Engineer: The target is a ferredoxin from Sporocytophaga: MVNQDELIEILSACSVVCKKCAAACLMENNFEKYSICARLNLDCAGITNITGELSVRGSAVLYKQLEVCIEICRLCAEECENHPEIPLCKSCAEICYRCQRDCESYNHQHSI

The starting binder is a nanobody, numbered sequentially: QVQLVESGGGLVQAGDSLRLSCAASGRTFSLKTMAWFRQAPGKEREFVAAIRLSTGFTYYADSVRGRFTISKDNAKNTVNLRMNSLKSEDTAIYYCAAATEKLYGGIWYADGYDYWGQGTQVTVSS

This is the structural model for those sequences.
């Protein structure tokens, strides 16, 4: 069970980790290998940030936005798992899957 | 075609450590994810920890992060759960589970796992 404060906290933490992970991918001297991971992390960072803002103000579109957030967190985590050589990718996969789980739980609790 | 057998459960005191093992046999090459779930009396089965067998990436429930460690031993086809700083709320039957799919974000949910062990009791007294 996930309350609003817990949701906002994981969204914020996930956004920060995704920004760090994107930066790590871009600092590698192999852009072609890491470009997809960098882009997904930037997308996830932006989407989790706006989702947190919508949650704080009780936006009418929060539950549709949570569906998008779930999808990008899943995709970002999947891509991060392809790069075990970058330690931040392990942390990022973990937080993104936790964020996806908590968004699913919150959305389910409030759709019934 | 996969059998899972848990071992290592028992009665311990709060603050103690315990190590659970899950031995997999049969068509183990098909397994992609292994996990531990637990069920306390009167509660639903809950996720504890999981490991991606190919990469070694690990995932934990919030309640056990920092205290429990899941690991694999490829030579013995076993997955272990080291449980440190045990609390009374850790008392449960612990189940080993395995899936032939990566599960991705489904890793948290019991319904994605194809094979289950019989469970081993862990009791933490105060």
């Amino acid at each position: 069970m996930v309350n609003q404060d817990e949701l906002i906290e994981i969204l914020s933490a996930c956004s920060v980790v995704c920004k760090k992970c994107a930066a790590a991918c871009l600092m590698e001297n192999n852009f072609e290998k890491y470009s997809i991971c960098a882009r997904l992390n930037l997308d996830c960072a932006g989407i989790t940030n706006i989702t947190g803002e919508l949650s704080v103000r009780g936006s009418a579109v929060l539950y549709k936005q949570l569906e998008v957030c779930i999808e990008i967190c899943r995709l970002c985590a999947e891509e991060c798992e392809n790069h075990p050589e970058i330690p931040l990718c392990k942390s990022c996969a973990e937080i993104c899957y936790r964020c996806q789980r908590d968004c699913e739980s919150y959305n389910h609790q409030h759709s019934i | 075609q996969v059998q899972l057998v848990e071992s290592g459960g028992g009665l311990v005191q709060a603050g103690d450590s315990l190590r659970l093992s899950c031995a997999a046999s049969g068509r183990t090459f098909s397994l992609k994810t292994m996990a531990w779930f637990r069920q306390a009396p009167g509660k639903e089965r809950e996720f504890v920890a999981a490991i991606r067998l190919s990469t070694g990436f690990t995932y934990y429930a919030d309640s056990v992060r920092g205290r429990f460690t899941i690991s694999k031993d490829n030579a013995k086809n076993t997955v272990n759960l080291r449980m440190n700083s045990l609390k009374s709320e850790d008392t449960a039957i612990y189940y080993c589970a395995a899936a032939t799919e990566k599960l991705y974000g489904g890793i948290w949910y019991a319904d994605g796992y194809d094979y289950w062990g019989q469970g081993t009791q862990v009791t933490v007294s105060s």

Where does it sit?

Analyst: On a mostly helical surface that includes target Glu81, Pro84, Glu94, Tyr97, Gln100 and Arg101, using CDR2, CDR3 and some framework. All structures and changes in binding here are computed, not measured. Each variant faces the reference, the best design so far.

Engineer: In CDR3, Glu101 has no steady target contact, while Tyr104 rests against target Glu78 and Tyr97. What's the predicted effect of E101S+Y104G on binding?

Analyst: Strongly negative. The variant has no reliable pose, so contacts can't say which mutation is responsible.

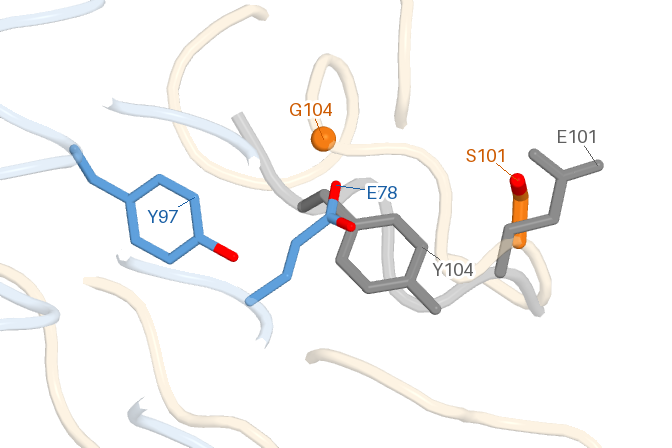
E101S+Y104G is laid onto the earlier pose near target Glu78 and Tyr97, with old side chains gray, new ones orange and target residues blue. Here and below, any dashes link polar atoms that lie close in one sampled model; the description keeps to bonds found in a majority of the models.

Engineer: Phe57 in CDR2 lies against target Glu81, Pro84, Lys90 and Ala93. Is F57M predicted to help or hurt?

Analyst: It hurts badly, and no dependable pose emerges. Flexible methionine probably can't replace a flat ring on this patch.

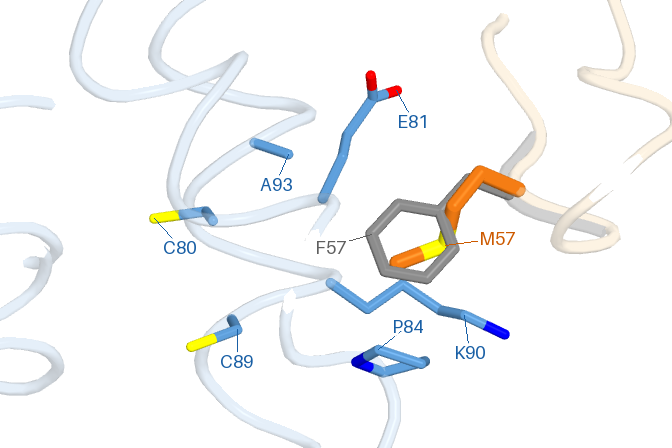
F57M is laid onto the earlier pose beside target Glu81, Pro84, Lys90 and Ala93.

Engineer: Tyr59 in CDR2 hydrogen-bonds to target Glu81 and touches Glu94 and Tyr97. True or false: Y59T is predicted to bind less tightly than the reference.

Analyst: True, far less. Thr59 touches and hydrogen-bonds to target Glu94, but the pose shifts. Binder Phe57 trades target Pro84 and Lys90 for Glu94 and Tyr97, and framework Asp62 loses its salt bridge to target Arg101. Threonine seems too short to hold the original arrangement.

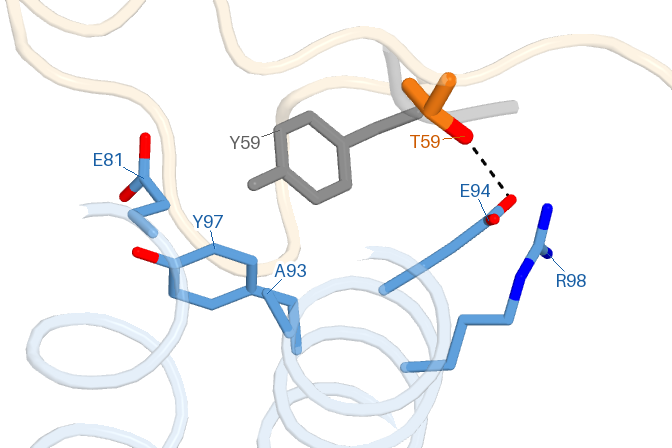
Y59T is shown with target Glu81, Glu94 and Tyr97.

Engineer: Y104G+Y113W removes the ring beside target Glu78 and Tyr97 and changes a CDR3 residue with no steady contact. The predicted effect?

Analyst: Positive, and this becomes the reference. Gly104 only grazes those residues, Trp113 makes no lasting contact, and binder Thr55 now meets target Pro84. Neither mutation can take sole credit. Glycine is evidently tolerable here, so either E101S caused the earlier loss or Trp113 compensates.

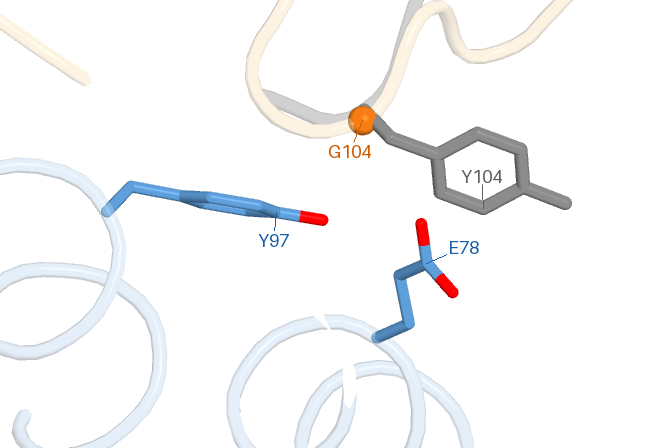
Y104G is shown with target Glu78 and Tyr97.

Engineer: Binder Gly104 has just that light contact, and Tyr109 in CDR3 hydrogen-bonds to target Glu104. Does G104D+Y109L help or hurt?

Analyst: It hurts predicted binding greatly. Asp104 reaches target Arg74, Tyr97 and Gln100, hydrogen-bonding to the last, but Leu109 loses the tyrosine's bond and merely brushes target Arg101. That loss, or the cost of stripping water from aspartate, may outweigh the new contacts.

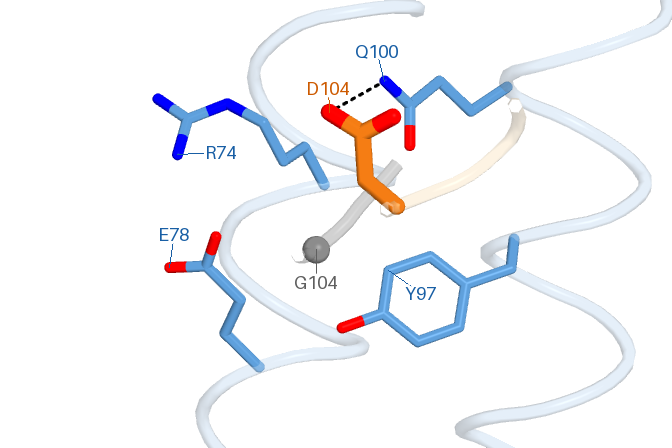
G104D is shown with target Arg74, Glu78, Tyr97 and Gln100.

Engineer: Binder Phe57 covers its patch, now including target Cys89, while neighboring Thr58 skims target Lys90 and Glu94. True or false: F57V+T58W weakens predicted binding.

Analyst: True, severely, with no trustworthy pose. Valine may be too small for the patch, or tryptophan too bulky beside it.

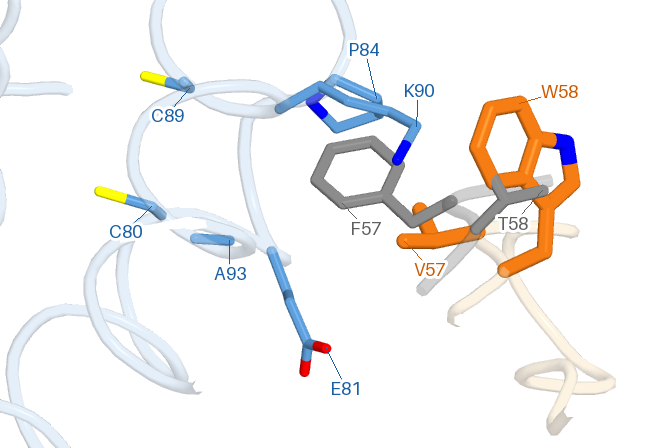
F57V+T58W is shown with target Glu81, Pro84, Cys89 and Lys90.

Engineer: F57L changes only that ring over target Pro84 and Ala93. What's the predicted effect?

Analyst: Strongly negative, again without a settled pose. Since neither leucine nor methionine substitutes, the patch seems to need aromatic shape as well as hydrophobicity.

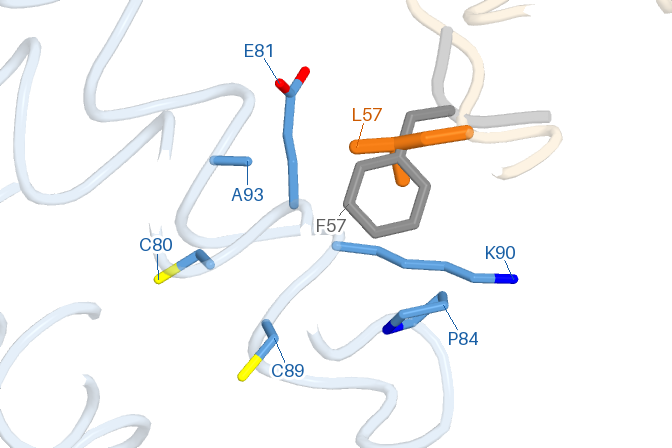
F57L is shown with target Glu81, Pro84, Lys90 and Ala93.

Engineer: Neither Ser54 in CDR2 nor Gly106 in CDR3 steadily touches the target. Does S54K+G106S help or hurt?

Analyst: It helps predicted binding, and both mutations join the reference. Neither new residue makes a steady contact, but the backbone of binder Gly105 regains a hydrogen bond to target Gln100 seen in the starting design. Ser106 might steady the loop, though its effect can't be separated from Lys54's.

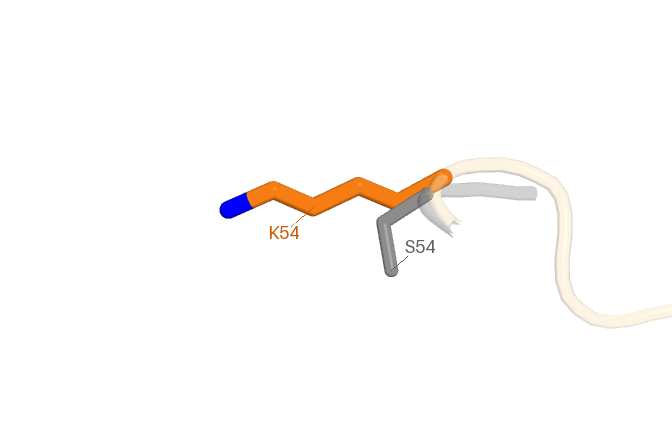
S54K is shown with no target residue near enough to draw.

Engineer: Binder Gly104 still only grazes target Glu78 and Tyr97. True or false: G104I is expected to bind less tightly.

Analyst: True. Ile104 settles against target Arg74 and Glu78, so lost packing doesn't explain it. A branched, oily side chain may suit those charged neighbors poorly or restrict the loop.

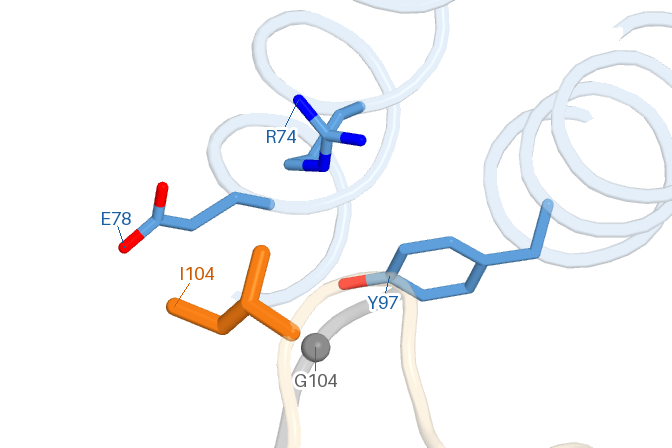
G104I is shown with target Arg74, Glu78 and Tyr97.

Engineer: Binder Gly105 has that backbone bond to target Gln100. What's the predicted effect of G105L?

Analyst: Negative. Leu105 contacts target Gln100, Arg101 and Glu104, but the backbone bond goes. So do the hydrogen bonds from binder Trp108 to target Tyr97 and binder Tyr109 to target Glu104. A side chain here probably props the loop away from the helix.

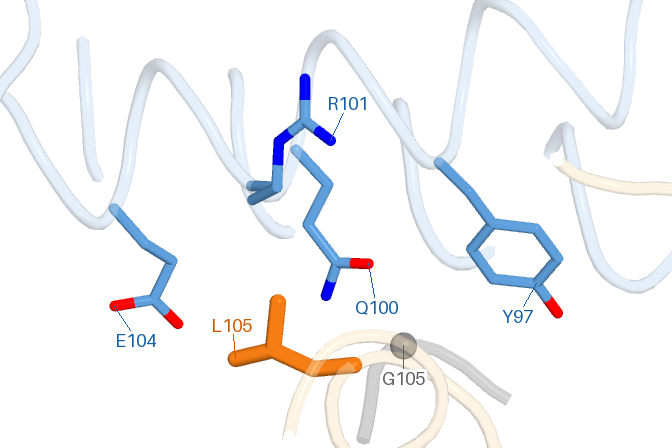
G105L is shown with target Gln100, Arg101 and Glu104.

Engineer: G105H+Y109F changes the residues bonded to target Gln100 and Glu104. Does it help or hurt?

Analyst: It's predicted to hurt. His105 leans on both without the backbone bond, Phe109 lacks the hydroxyl and loses steady contact, and binder Trp108 again loses its hydrogen bond. That fits crowding at binder position 105, although either mutation could contribute.

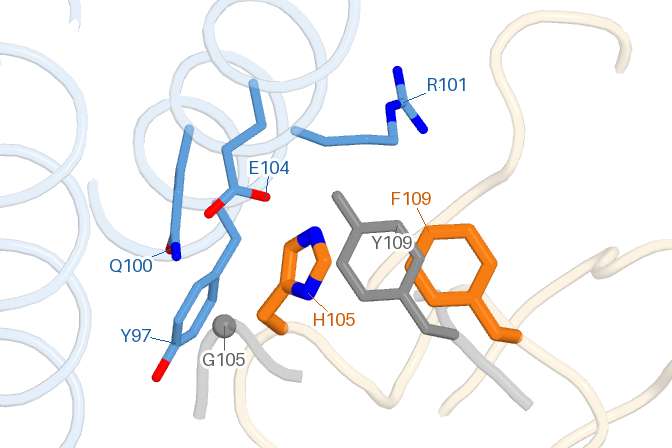
G105H+Y109F is shown with target Tyr97, Gln100 and Glu104.

Engineer: Binder Tyr59 bonds to target Glu81 and lies along Ala93, Glu94 and Tyr97, while binder Tyr109 bonds to target Glu104. True or false: Y59N+Y109H lowers predicted affinity.

Analyst: True, sharply, and no convincing pose remains. Both replacements can hydrogen-bond, but they may lack tyrosine's reach.

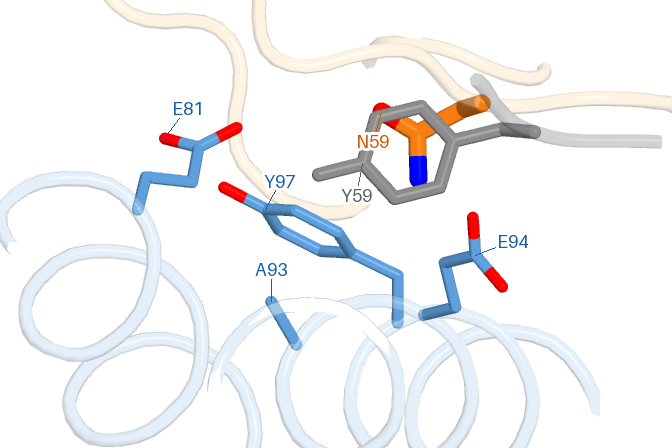
Y59N is shown with target Glu81, Ala93, Glu94 and Tyr97.

Engineer: Thr55 in CDR2 touches target Pro84. Trp108 in CDR3 spans target Tyr97, Arg98 and Arg101, bonding to Tyr97's backbone. What's the predicted effect of T55A+W108Y?

Analyst: Strongly negative. Ala55 keeps its contact, whereas Tyr108 loses the backbone bond and target Arg98. That suggests the broad indole and its NH matter, though the pair doesn't isolate them.

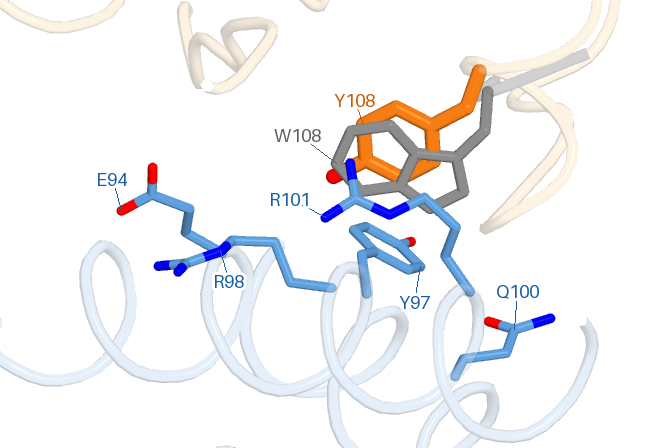
W108Y is shown with target Tyr97, Arg98 and Arg101.

Engineer: Y59S replaces the tyrosine stretching between target Glu81 and Tyr97. Does it help or hurt?

Analyst: It hurts heavily in the prediction, leaving the pose uncertain. Like threonine and asparagine, serine is probably too small to bridge that gap.

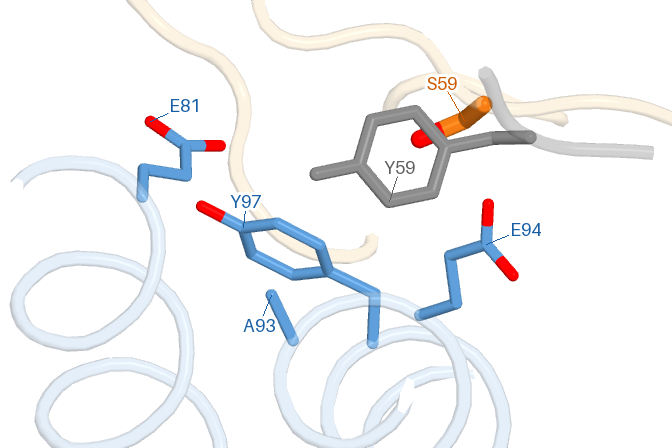
Y59S is shown with target Glu81, Ala93, Glu94 and Tyr97.

Engineer: Arg52 in CDR2 forms a salt bridge with target Glu81, and binder Tyr109 bonds to target Glu104. True or false: R52E+Y109R is predicted to bind less tightly.

Analyst: True, much less. Glu52 puts a negative charge beside target Glu81, Arg109 finds no steady partner, and binder Gly105 loses its backbone bond. Repulsion is a likely cause, but perhaps not the only one.

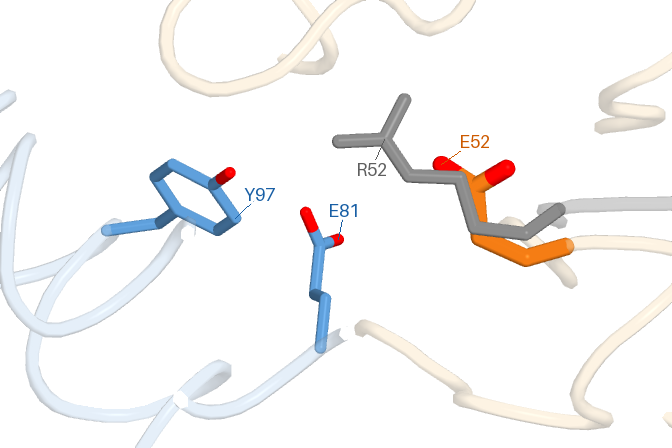
R52E is shown with target Glu81 and Tyr97.

Engineer: Ile107 in CDR3 has no steady target contact. What's the predicted effect of I107F?

Analyst: Positive, making this the new reference. Phe107 rests against target Tyr97, which also gains a hydrogen bond from binder Arg52. The longer aromatic side chain apparently reaches surface that isoleucine misses.

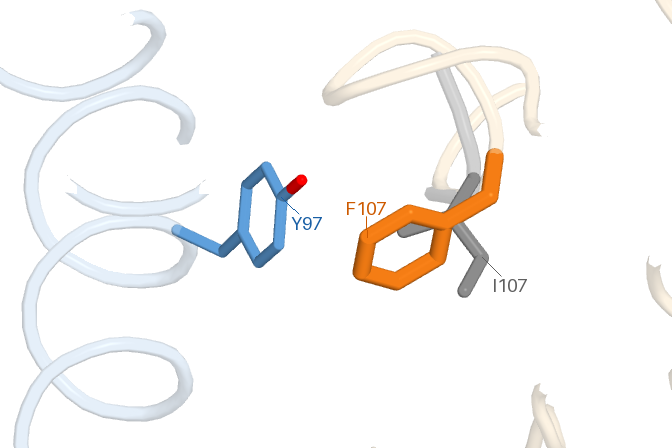
I107F is shown with target Tyr97.

Engineer: Lys32 in CDR1 has no lasting contact, and binder Thr55 now just brushes target Glu81. Does K32D+T55G help or hurt?

Analyst: Neither. Predicted binding is roughly equal, so the reference stays. The backbone of Gly55 hydrogen-bonds to target Lys90, a gain perhaps offset by added flexibility or the charge reversal.

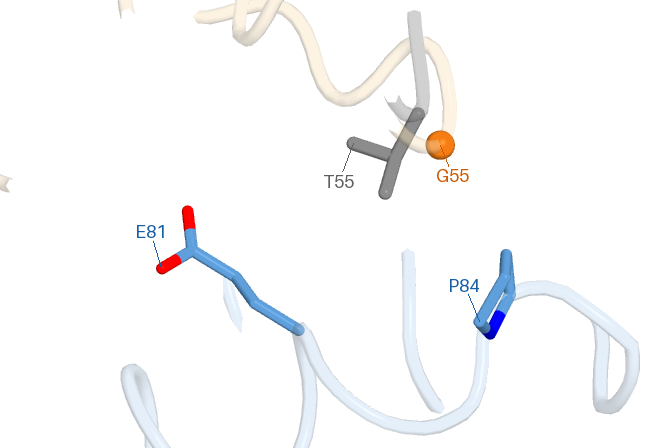
T55G is shown with target Glu81 and Pro84.

Engineer: Which design is best overall?

Analyst: The one carrying S54K+Y104G+G106S+I107F+Y113W. Its interface is confidently modelled, and it is predicted to bind far better than the start: QVQLVESGGGLVQAGDSLRLSCAASGRTFSLKTMAWFRQAPGKEREFVAAIRLKTGFTYYADSVRGRFTISKDNAKNTVNLRMNSLKSEDTAIYYCAAATEKLGGSFWYADGWDYWGQGTQVTVSS

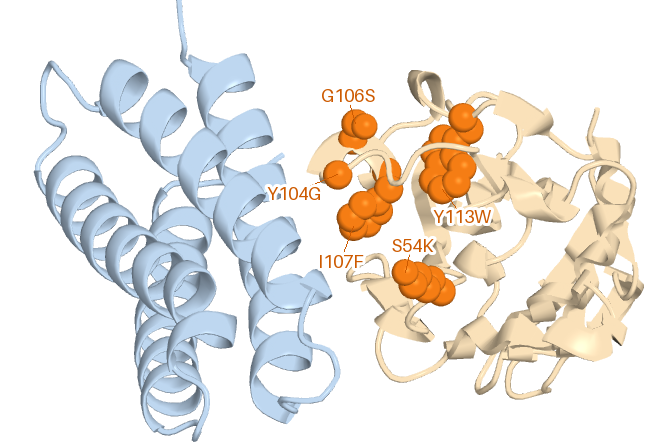
The final complex has the target in pale blue, the binder in pale orange and side chains that differ from the start as orange spheres.

Engineer: What does this target want from a binder?

Analyst: The predictions favor aromatic packing flanked by matched charges. In CDR2, that means Phe57 on the patch around target Pro84 and Ala93, Tyr59 reaching from target Glu81 to Tyr97, and positive Arg52 facing target Glu81. In CDR3, they favor Phe107 against target Tyr97 and Trp108 across target Tyr97, Arg98 and Arg101. Binder Tyr109 offers its hydroxyl to target Glu104, though the evidence for binder positions 52, 108 and 109 comes only from paired mutations.

Other modelled salt bridges, untested by mutation, join binder Asp62 to target Arg98 and Arg101, binder Arg65 to target Glu94, and binder Lys102 to target Glu81.

Glycine is favored at binder position 105, whose backbone bonds to target Gln100, and it beats isoleucine at binder position 104. The predictions argue against aliphatic replacements for binder Phe57, short polar ones for binder Tyr59, an acid facing target Glu81, and bulk that adds contact at the expense of existing hydrogen bonds.